The target is a glycosyltransferase from Aquimarina, possibly a single domain of it: MKTGIIIPCNNKDKSFDITVFLNFIQKENDFHLCFVNDGSKNKSIDKLENIQSSYPHKTSIINIKKNSAKAAAVRAGAKYLQNRNDIRLVELPL

The starting binder is a nanobody (VHH): QVQLVESGGGSVQAGGSLRLSCAASGSTFDIYLMAWFRQAPGKGREGVAVIADGRTYTDAVKGRFTISQDNAKNTLYLQMNSLKPEDTAMYYCAAAEYYFYGGNPSPLEQYDYWGQGTQVTVSS

The two are predicted to dock like this:
Amino acid sequence: MKTGIIIPCNNKDKSFDITVFLNFIQKENDFHLCFVNDGSKNKSIDKLENIQSSYPHKTSIINIKKNSAKAAAVRAGAKYLQNRNDIRLVELPL
Amino acid sequence: QVQLVESGGGSVQAGGSLRLSCAASGSTFDIYLMAWFRQAPGKGREGVAVIADGRTYTDAVKGRFTISQDNAKNTLYLQMNSLKPEDTAMYYCAAAEYYFYGGNPSPLEQYDYWGQGTQVTVSS
Repeated sequence: MKTGIIIPCNNKDKSFDITVFLNFIQKENDFHLCFVNDGSKNKSIDKLENIQSSYPHKTSIINIKKNSAKAAAVRAGAKYLQNRNDIRLVELPL
Repeated sequence: QVQLVESGGGSVQAGGSLRLSCAASGSTFDIYLMAWFRQAPGKGREGVAVIADGRTYTDAVKGRFTISQDNAKNTLYLQMNSLKPEDTAMYYCAAAEYYFYGGNPSPLEQYDYWGQGTQVTVSS
């Protein structure tokens, strides 16, 4: 049973560094990272896809309607993780 | 939670037009991915049109059907032109909070909220 972490990813957050999550997930087996893309079309989505391909059992990418608020991303991530059979806890982002 | 109610179905001769409406209550459309599905007699439910990052249509209806939404009225529309007998089906409005890029889960599995359907019958 894993802890799910919701990670909203939008193009307005220029301080977002996906490599921090990659470094974390390489060494962790008790977590599942759920990246929530808000419809941004940029290089971040390509990096997310590469991470998901490398760690498919520890990461997921879901998409929400373009220009949705952070609250919509958190709700969608929570719904996705609740529907998984391997998630015990869901943690919200800071 | 969102409740969906379709309307605007009916009988029409081939070549005719219909406009379907899907009224939503309980939540606003601005956070949902909205779609139209249809189910012909004896067949599985299939996707018709989706409005998300853009508009996507199945090949069978491309160029003839137009999906649109009015967020102020919480209403999804399907304008159906040049109708054919093979368009005869029960039409369903559906809503989802998320979707997968490039993945291939069935479109049905992504949609959590469904209307009761409206019948469209196209006679030759």

The site on the target comprises a strand (Ile61, Ile62, Asn63), the loop after it (Ile64, Lys65, Lys66, Ser68) and a helical surface (Arg75, Ala76, Lys79, Tyr80, Asn83). All structures and binding effects here are model predictions, so experiments might show something different. Numbering is sequential along each chain, with no antibody scheme applied. Every mutation is in the binder, and each mutant is compared with the reference, the best design so far.

Problem. What is your verdict on Tyr101 to Phe in CDR3: a predicted help to binding, a hindrance, or neither?

Solution. Neither, really. The starting design has no reliable placement on the target, and removing this hydroxyl does not supply one. The start remains the reference.

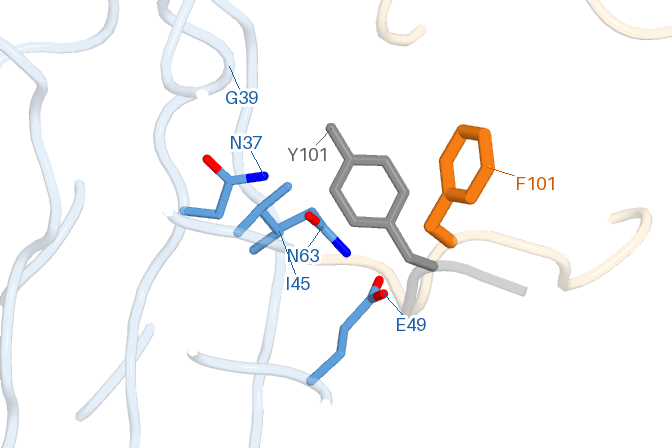
Tyr101 to Phe near target Glu49 and Asn63, with the old side chain gray, the new one orange and target residues blue. These views use one predicted model apiece and draw its polar contacts as dashes; the description keeps to bonds found in a majority of the models.

Problem. Could Tyr99 to Phe, in CDR3, give the binder a tighter predicted hold?

Solution. Yes, a tighter hold, and this mutant becomes the reference. The binder now settles into a defined position. Phe99 lies against target Asn63 and Ile64, and its backbone hydrogen-bonds to Asn63, including the main-chain pairing typical of a strand edge. These contacts do not explain why losing the hydroxyl helps.

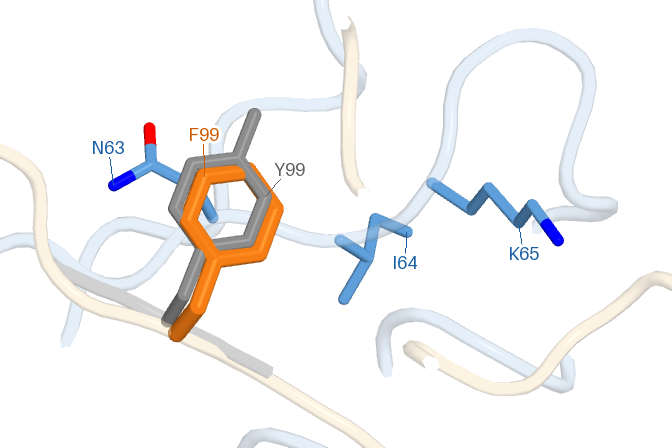
Tyr99 to Phe beside target Asn63, Ile64 and Lys65.

Problem. True or false: Tyr98 to Ile, Phe99 to Leu and Asp112 to Tyr, all in CDR3, would together favor predicted binding.

Solution. False; they strongly disfavor it and are dropped. In the reference, Tyr98 nestles among target Ile62, Ala76, Lys79 and Tyr80, Phe99 lies along the strand, and Asp112 forms a salt bridge with target Lys79. The mutant has no dependable placement. Branched side chains may be poor stand-ins for flat rings, but no mutation is tested alone.

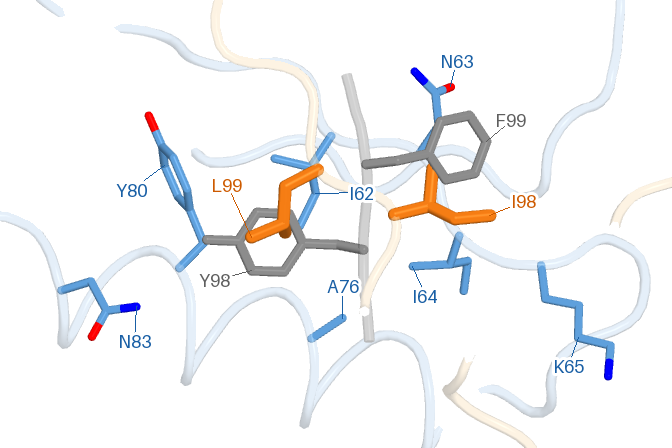
Tyr98 to Ile and Phe99 to Leu, with target Ile62, Asn63, Ile64 and Tyr80.

Problem. Are Tyr32 to Asn in CDR1, plus Glu97 to Met and Phe99 to Tyr in CDR3, a predicted help, a hindrance, or neither?

Solution. A help, and all three carry forward. Tyr32 bonded to target Lys65 through its own backbone, whereas Asn32 hydrogen-bonds to that lysine's backbone and rests on target Ile64. Met97 gives up the glutamate's salt bridge with target Arg75 and lies against Arg75 and Lys79, whose long carbon stems plausibly suit it. The binder's Asp30 now pairs with Arg75 instead, while Tyr98 leaves target Ala76 and hydrogen-bonds to target Asn83. Tyr99 keeps the contacts of Phe99, so either ring fits here. The credit belongs to the set.

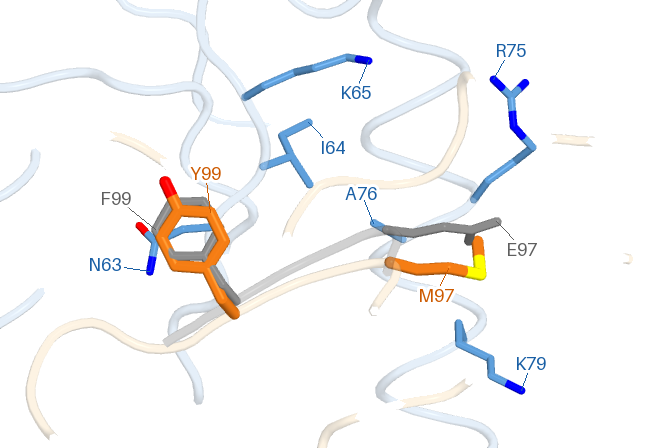
Phe99 to Tyr and Glu97 to Met, with target Asn63, Ile64, Arg75 and Lys79.

Problem. Could Asn32 to Tyr, with Asp53 to Tyr in CDR2, tighten the modelled hold?

Solution. No, the hold is far looser, and the reference stands. Asn32's contacts with target Ile64 and Lys65 give way to an uncertain placement. Asp53 had no steady contact to lose. Added bulk may crowd the target's loop, though either ring could be responsible.

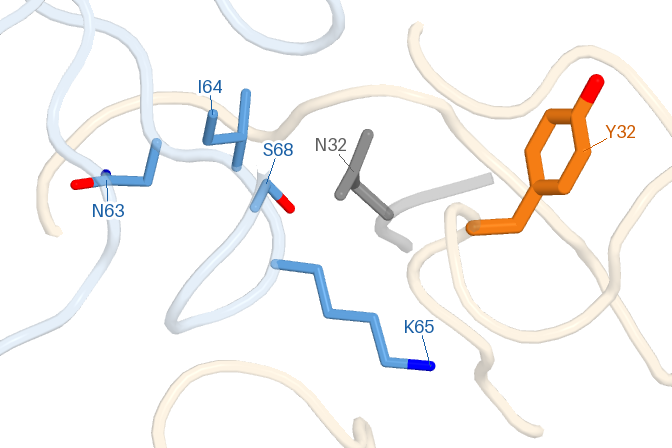
Asn32 to Tyr beside target Ile64, Lys65 and Ser68.

Problem. True or false: Asp30 to Asn in CDR1, with Asp53 to Asn, would favor predicted binding.

Solution. False; the pair strongly disfavors it and is discarded. Asparagine keeps roughly the shape of aspartate without the charge, so position 30 can no longer form a salt bridge with target Arg75. That may be why the binder loses its defined position, but the mutation at 53 could also contribute.

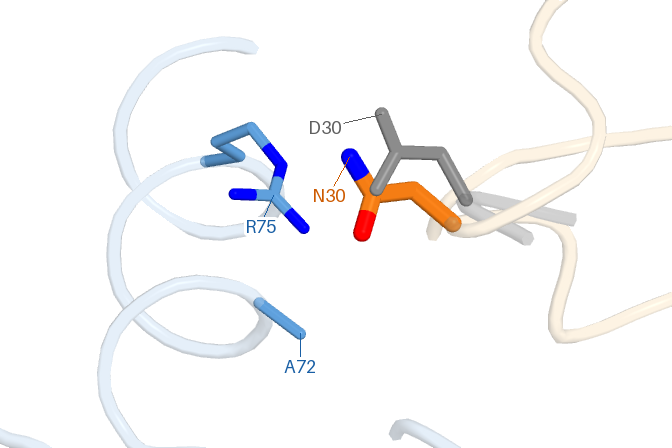
Asp30 to Asn near target Ala72 and Arg75, with the mutant overlaid on the earlier design's pose.

Problem. What is your verdict on Phe29 to Leu and Asp30 to Asn in CDR1, plus Tyr98 to Arg: a predicted help, a hindrance, or neither?

Solution. A large hindrance, so none is kept. The model cannot place this mutant reliably. Phe29 only grazed target Arg75, but Asp30 paired with it, and Tyr98 sat against target Ile62, Lys79 and Tyr80. Removing an acid and adding a base probably suits this positively charged helix poorly.

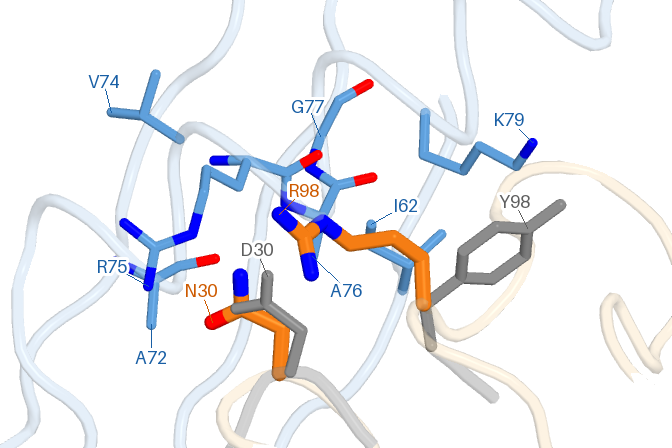
Tyr98 to Arg and Asp30 to Asn, overlaid on the earlier design's pose, with target Ile62, Arg75 and Lys79.

Problem. Could Tyr57 to Leu in CDR2, with Tyr101 to Glu, give a tighter predicted hold?

Solution. Yes, a tighter hold, making this the new reference. Neither residue at 57 touches the target steadily. Tyr101 rested on target Asn63, while Glu101 only brushes Asn63 and target Glu49. Elsewhere, the binder's Asp53 comes to lie against target Lys65. The gain may be indirect, since contacts at the mutated positions do not account for it.

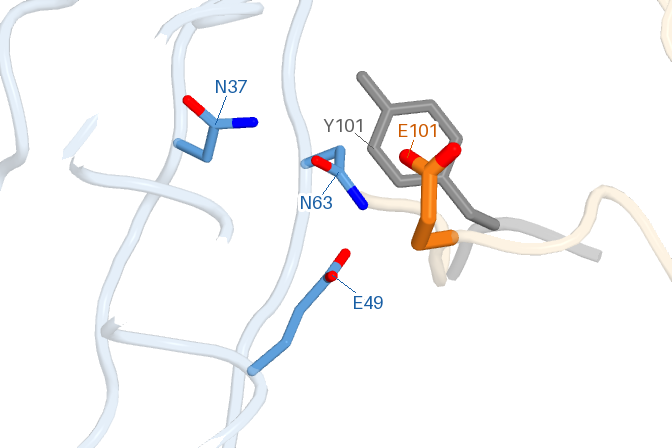
Tyr101 to Glu near target Asn37, Glu49 and Asn63.

Problem. True or false: Phe29 to Ala would favor predicted binding.

Solution. False; it strongly disfavors binding here, and the reference is unchanged. Ala29 keeps the backbone hydrogen bond that Phe29 makes to target Lys65. That lysine loses contact with the binder's Asp53 and gains it with Asn32. So modest a rearrangement leaves the large drop unexplained.

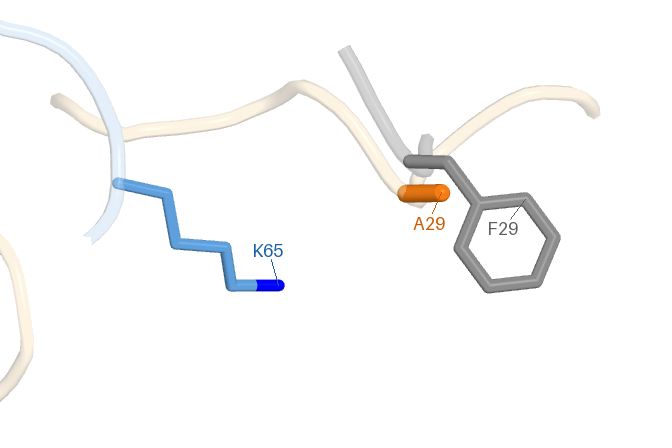
Phe29 to Ala beside target Lys65.

Problem. Are Asp30 to Glu, Asp53 to Tyr and Met97 to Tyr together a predicted help, a hindrance, or neither?

Solution. A large hindrance, and they are set aside. In the reference, Asp30 and Met97 both meet target Arg75, Met97 also reaches target Lys79, and Asp53 touches target Lys65. The mutant finds no convincing position. Glutamate preserves the charge at 30, so its extra length or either bulky ring may be at fault.

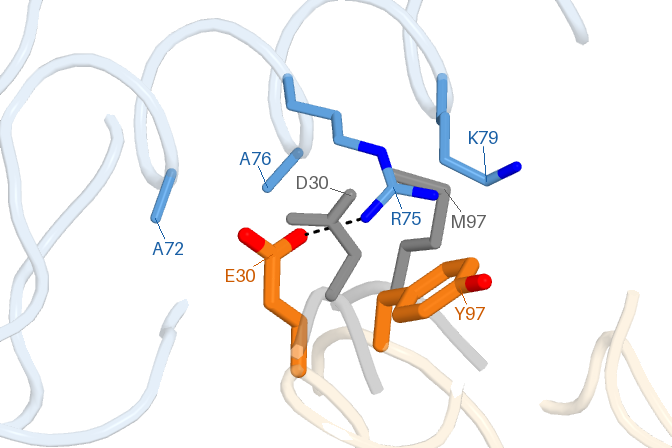
Met97 to Tyr and Asp30 to Glu, with target Arg75, Ala76 and Lys79.

Problem. Could Phe29 to Ala, Thr58 to Ala in CDR2, and Asp112 to Ala together tighten the modelled hold?

Solution. Yes, a tighter hold, and all three enter the reference. Ala29 now merely skims target Lys65, without the backbone bond, and position 58 still has no steady contact. Asp112 leaned on target Lys79 and hydrogen-bonded to target Asn83, whereas Ala112 just grazes Lys79. These losses do not explain the gain. Phe29 to Ala does badly alone, so its effect seems to depend on the accompanying mutations.

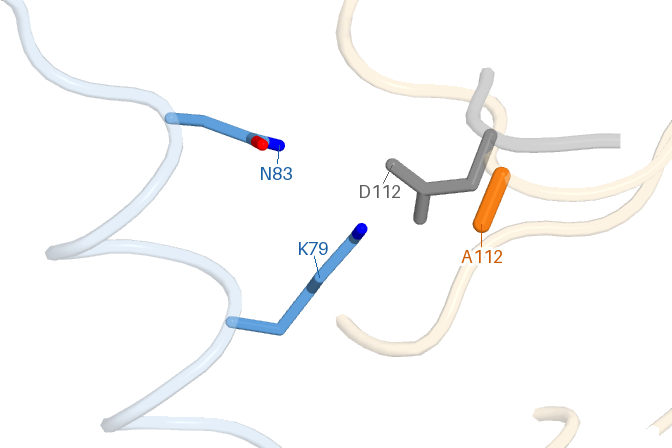
Asp112 to Ala near target Lys79 and Asn83.

Problem. True or false: Ile31 to Ala in CDR1, with Asp53 to Gln, would favor predicted binding.

Solution. False; they strongly disfavor it and are not retained. Both original residues meet target Lys65, Ile31 through a backbone hydrogen bond, and the mutant's placement is uncertain. Alanine has the same backbone groups, so the cause may be a change in loop shape or the loss of an acid near the lysine.

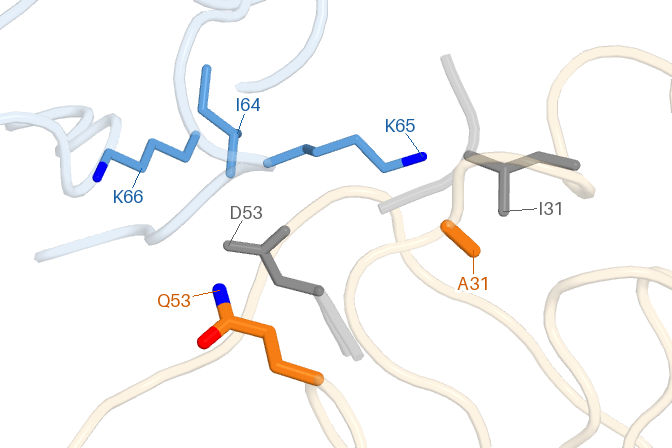
Asp53 to Gln and Ile31 to Ala, with target Ile64, Lys65 and Lys66.

Problem. What is your verdict on Tyr99 to Met: a predicted help, a hindrance, or neither?

Solution. A large hindrance, so Tyr99 stays. Met99 preserves the main-chain pairing with target Asn63 but loses the other bonding to it and the packing against Asn63 and Ile64. The binder's Tyr98 lets go of target Lys79 and Asn83, and Asp53 leaves target Lys65. Glu101 gains a hydrogen bond to Asn63 but nears the like-charged target Glu49. This lone mutation suggests that the ring at 99 steadies the wider interface.

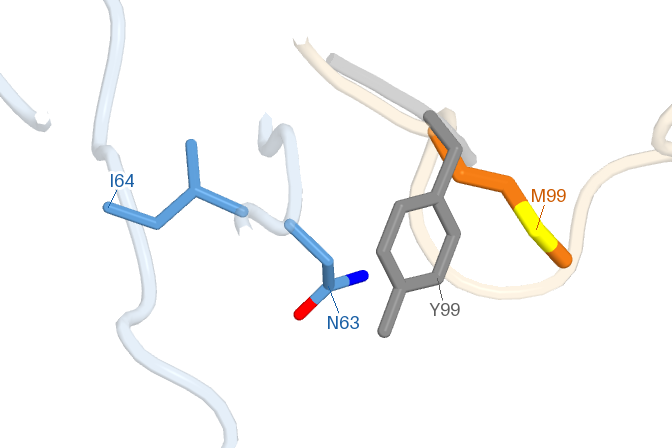
Tyr99 to Met beside target Asn63 and Ile64.

Problem. Could Ala29 to Phe, with Glu101 to Arg, give a tighter predicted hold?

Solution. No, the hold stays similar, and the reference stands. Phe29 regains its backbone bond to target Lys65. Arg101 forms a salt bridge with target Glu49, where Glu101 only brushed target Asn63, and the backbone of the binder's Glu109 bonds to target Asn83. Added contacts need not improve a design, perhaps because exposed polar groups are already well served by water.

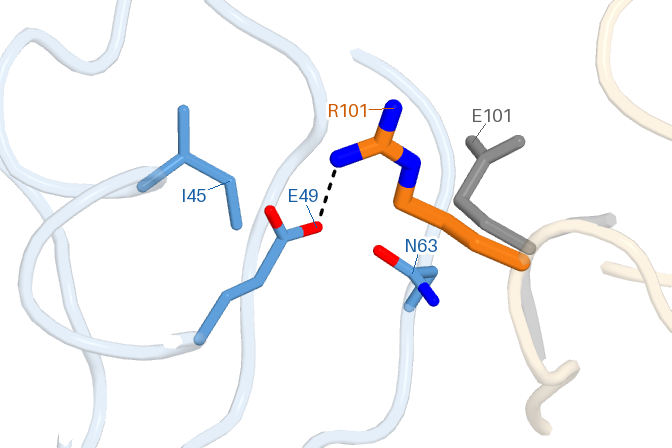
Glu101 to Arg near target Ile45, Glu49 and Asn63.

Problem. True or false: Asp53 to Asn, Tyr99 to His and Ala112 to Leu would together favor predicted binding.

Solution. False; they strongly disfavor it and are dropped. With no reliable placement, neither Asp53's contact with target Lys65 nor Tyr99's with the strand can be counted on. The smaller, more polar histidine may cover target Asn63 and Ile64 poorly. The lost charge at 53 and the added bulk near target Lys79 are also candidates.

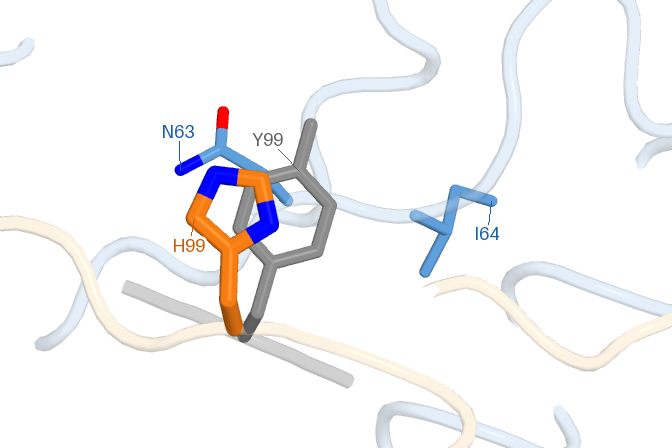
Tyr99 to His beside target Asn63 and Ile64.

Problem. Is Tyr98 to Asp a predicted help, a hindrance, or neither?

Solution. A large hindrance, so Tyr98 is kept. The tyrosine lies against target Ile62, Lys79 and Tyr80 and hydrogen-bonds to target Asn83, spanning strand and helix. This mutation alone leaves the binder without a defined position. Even with a lysine nearby, a short acid probably cannot replace a broad ring on this largely nonpolar patch.

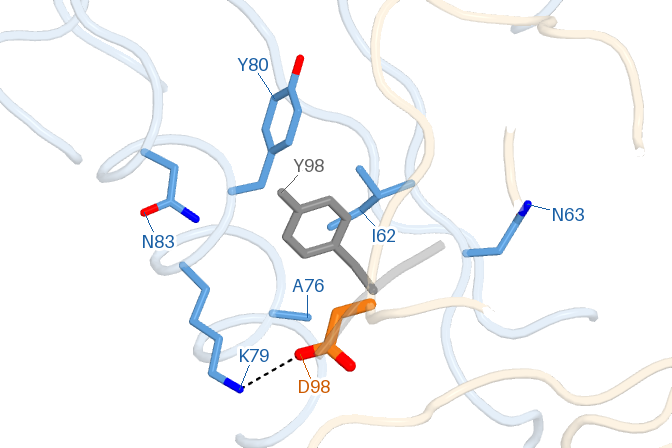
Tyr98 to Asp among target Ile62, Lys79, Tyr80 and Asn83.

Problem. Could Ile31 to Pro, Tyr98 to Met and the neighboring Phe100 to Met tighten the modelled hold?

Solution. No, the hold is far looser, and none carries forward. Proline lacks the amide hydrogen that position 31 may need for its backbone bond to target Lys65. The methionines replace rings that both rest on target Ile62 and Tyr80. Any of these could explain why the model no longer places the binder with confidence.

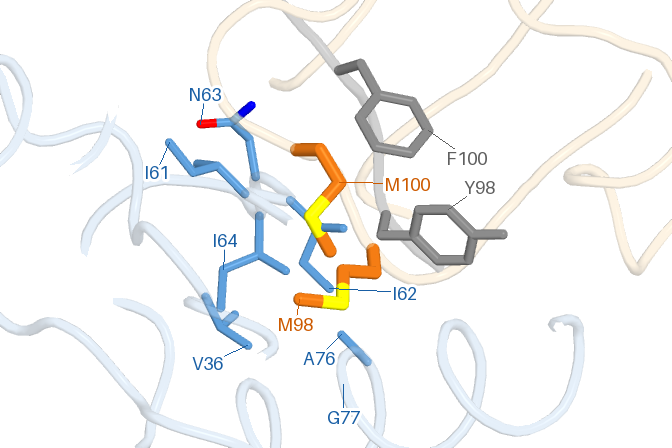
Tyr98 to Met and Phe100 to Met, overlaid on the earlier design's pose, with target Ile61, Ile62 and Ala76.

Problem. True or false: Asp30 to Arg, Phe100 to Met and, in CDR3, Gln110 to His would together favor predicted binding.

Solution. False; they strongly disfavor it, and the reference holds. Arg30 still touches target Arg75, but like charges replace the salt bridge. Met100 keeps target Tyr80 and loses Ile62, while the binder's Tyr99 slips off target Ile64 and Asp53 off Lys65. His110 settles against target Tyr80 and Asn83, where Gln110 only skimmed Asn83. Glu101 pairs with the backbone of target Ile61 but approaches Glu49. Repulsion and lost packing plausibly outweigh the additions.

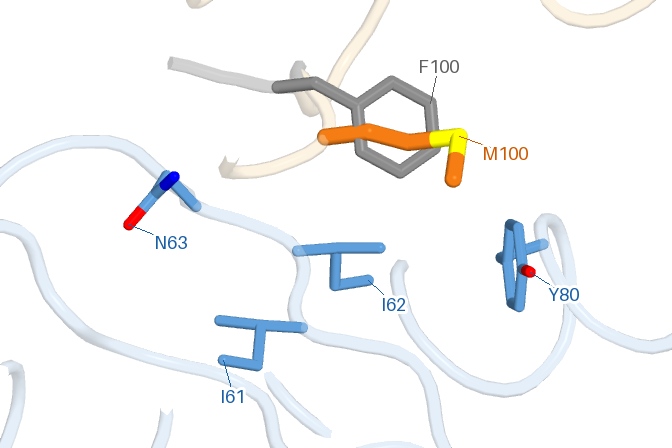
Phe100 to Met with target Ile61, Ile62, Asn63 and Tyr80.

Problem. What is your verdict on Glu109 to Asp in CDR3: a predicted help, a hindrance, or neither?

Solution. Neither, really, so Glu109 stays. It scarcely reaches target Asn83, while Asp109 makes a backbone hydrogen bond to it. The charge is unchanged, and this peripheral bond appears to add little.

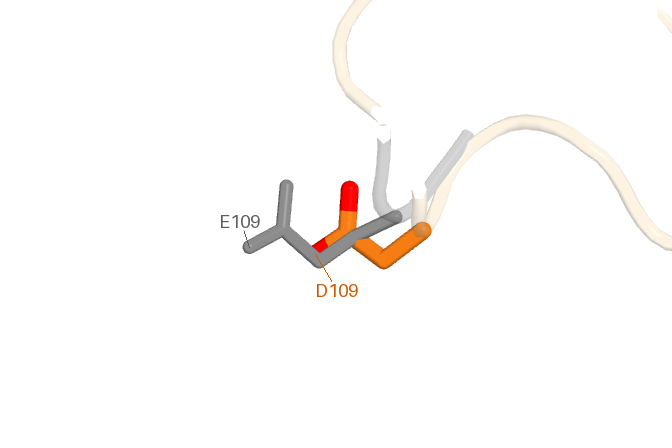
Glu109 to Asp, with no target residue close enough to be drawn.

The best design overall is the reference reached with the three alanine mutations. It has a confidently modelled interface and far better predicted binding than the start, from which it differs by Phe29 to Ala, Tyr32 to Asn, Tyr57 to Leu, Thr58 to Ala, Glu97 to Met, Tyr101 to Glu and Asp112 to Ala.

Its sequence is: QVQLVESGGGSVQAGGSLRLSCAASGSTADINLMAWFRQAPGKGREGVAVIADGRTLADAVKGRFTISQDNAKNTLYLQMNSLKPEDTAMYYCAAAMYYFEGGNPSPLEQYAYWGQGTQVTVSS

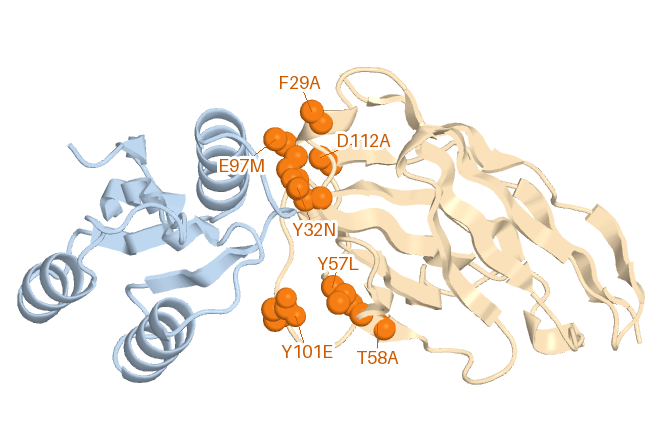
The whole final complex, with the target pale blue, the binder pale orange and side chains that differ from the start as orange spheres.

The predictions favor an aromatic stretch of CDR3 across the target's strand and helix. Tyr98 covers target Ile62, Lys79 and Tyr80 and bonds to Asn83. Position 99 takes Tyr or Phe, pairing its backbone with target Asn63 and resting on Ile64, and Phe100 meets target Ile62 and Tyr80. Single mutations support the rings at 98 and 99, while the evidence at 100 comes only from combinations.

Around this core, and again judging from combinations, the predictions favor Asp30 opposite target Arg75, a flexible nonpolar Met97 along target Arg75, Ala76 and Lys79, and Ile31, a small polar Asn32 and Asp53 around target Lys65. They argue against replacing the core rings with nonaromatic side chains, removing the acids at 30 and 53, or putting positive charge near the target's helix. Extra polar contacts at the rim, from positions 101 and 109, bring no clear predicted gain.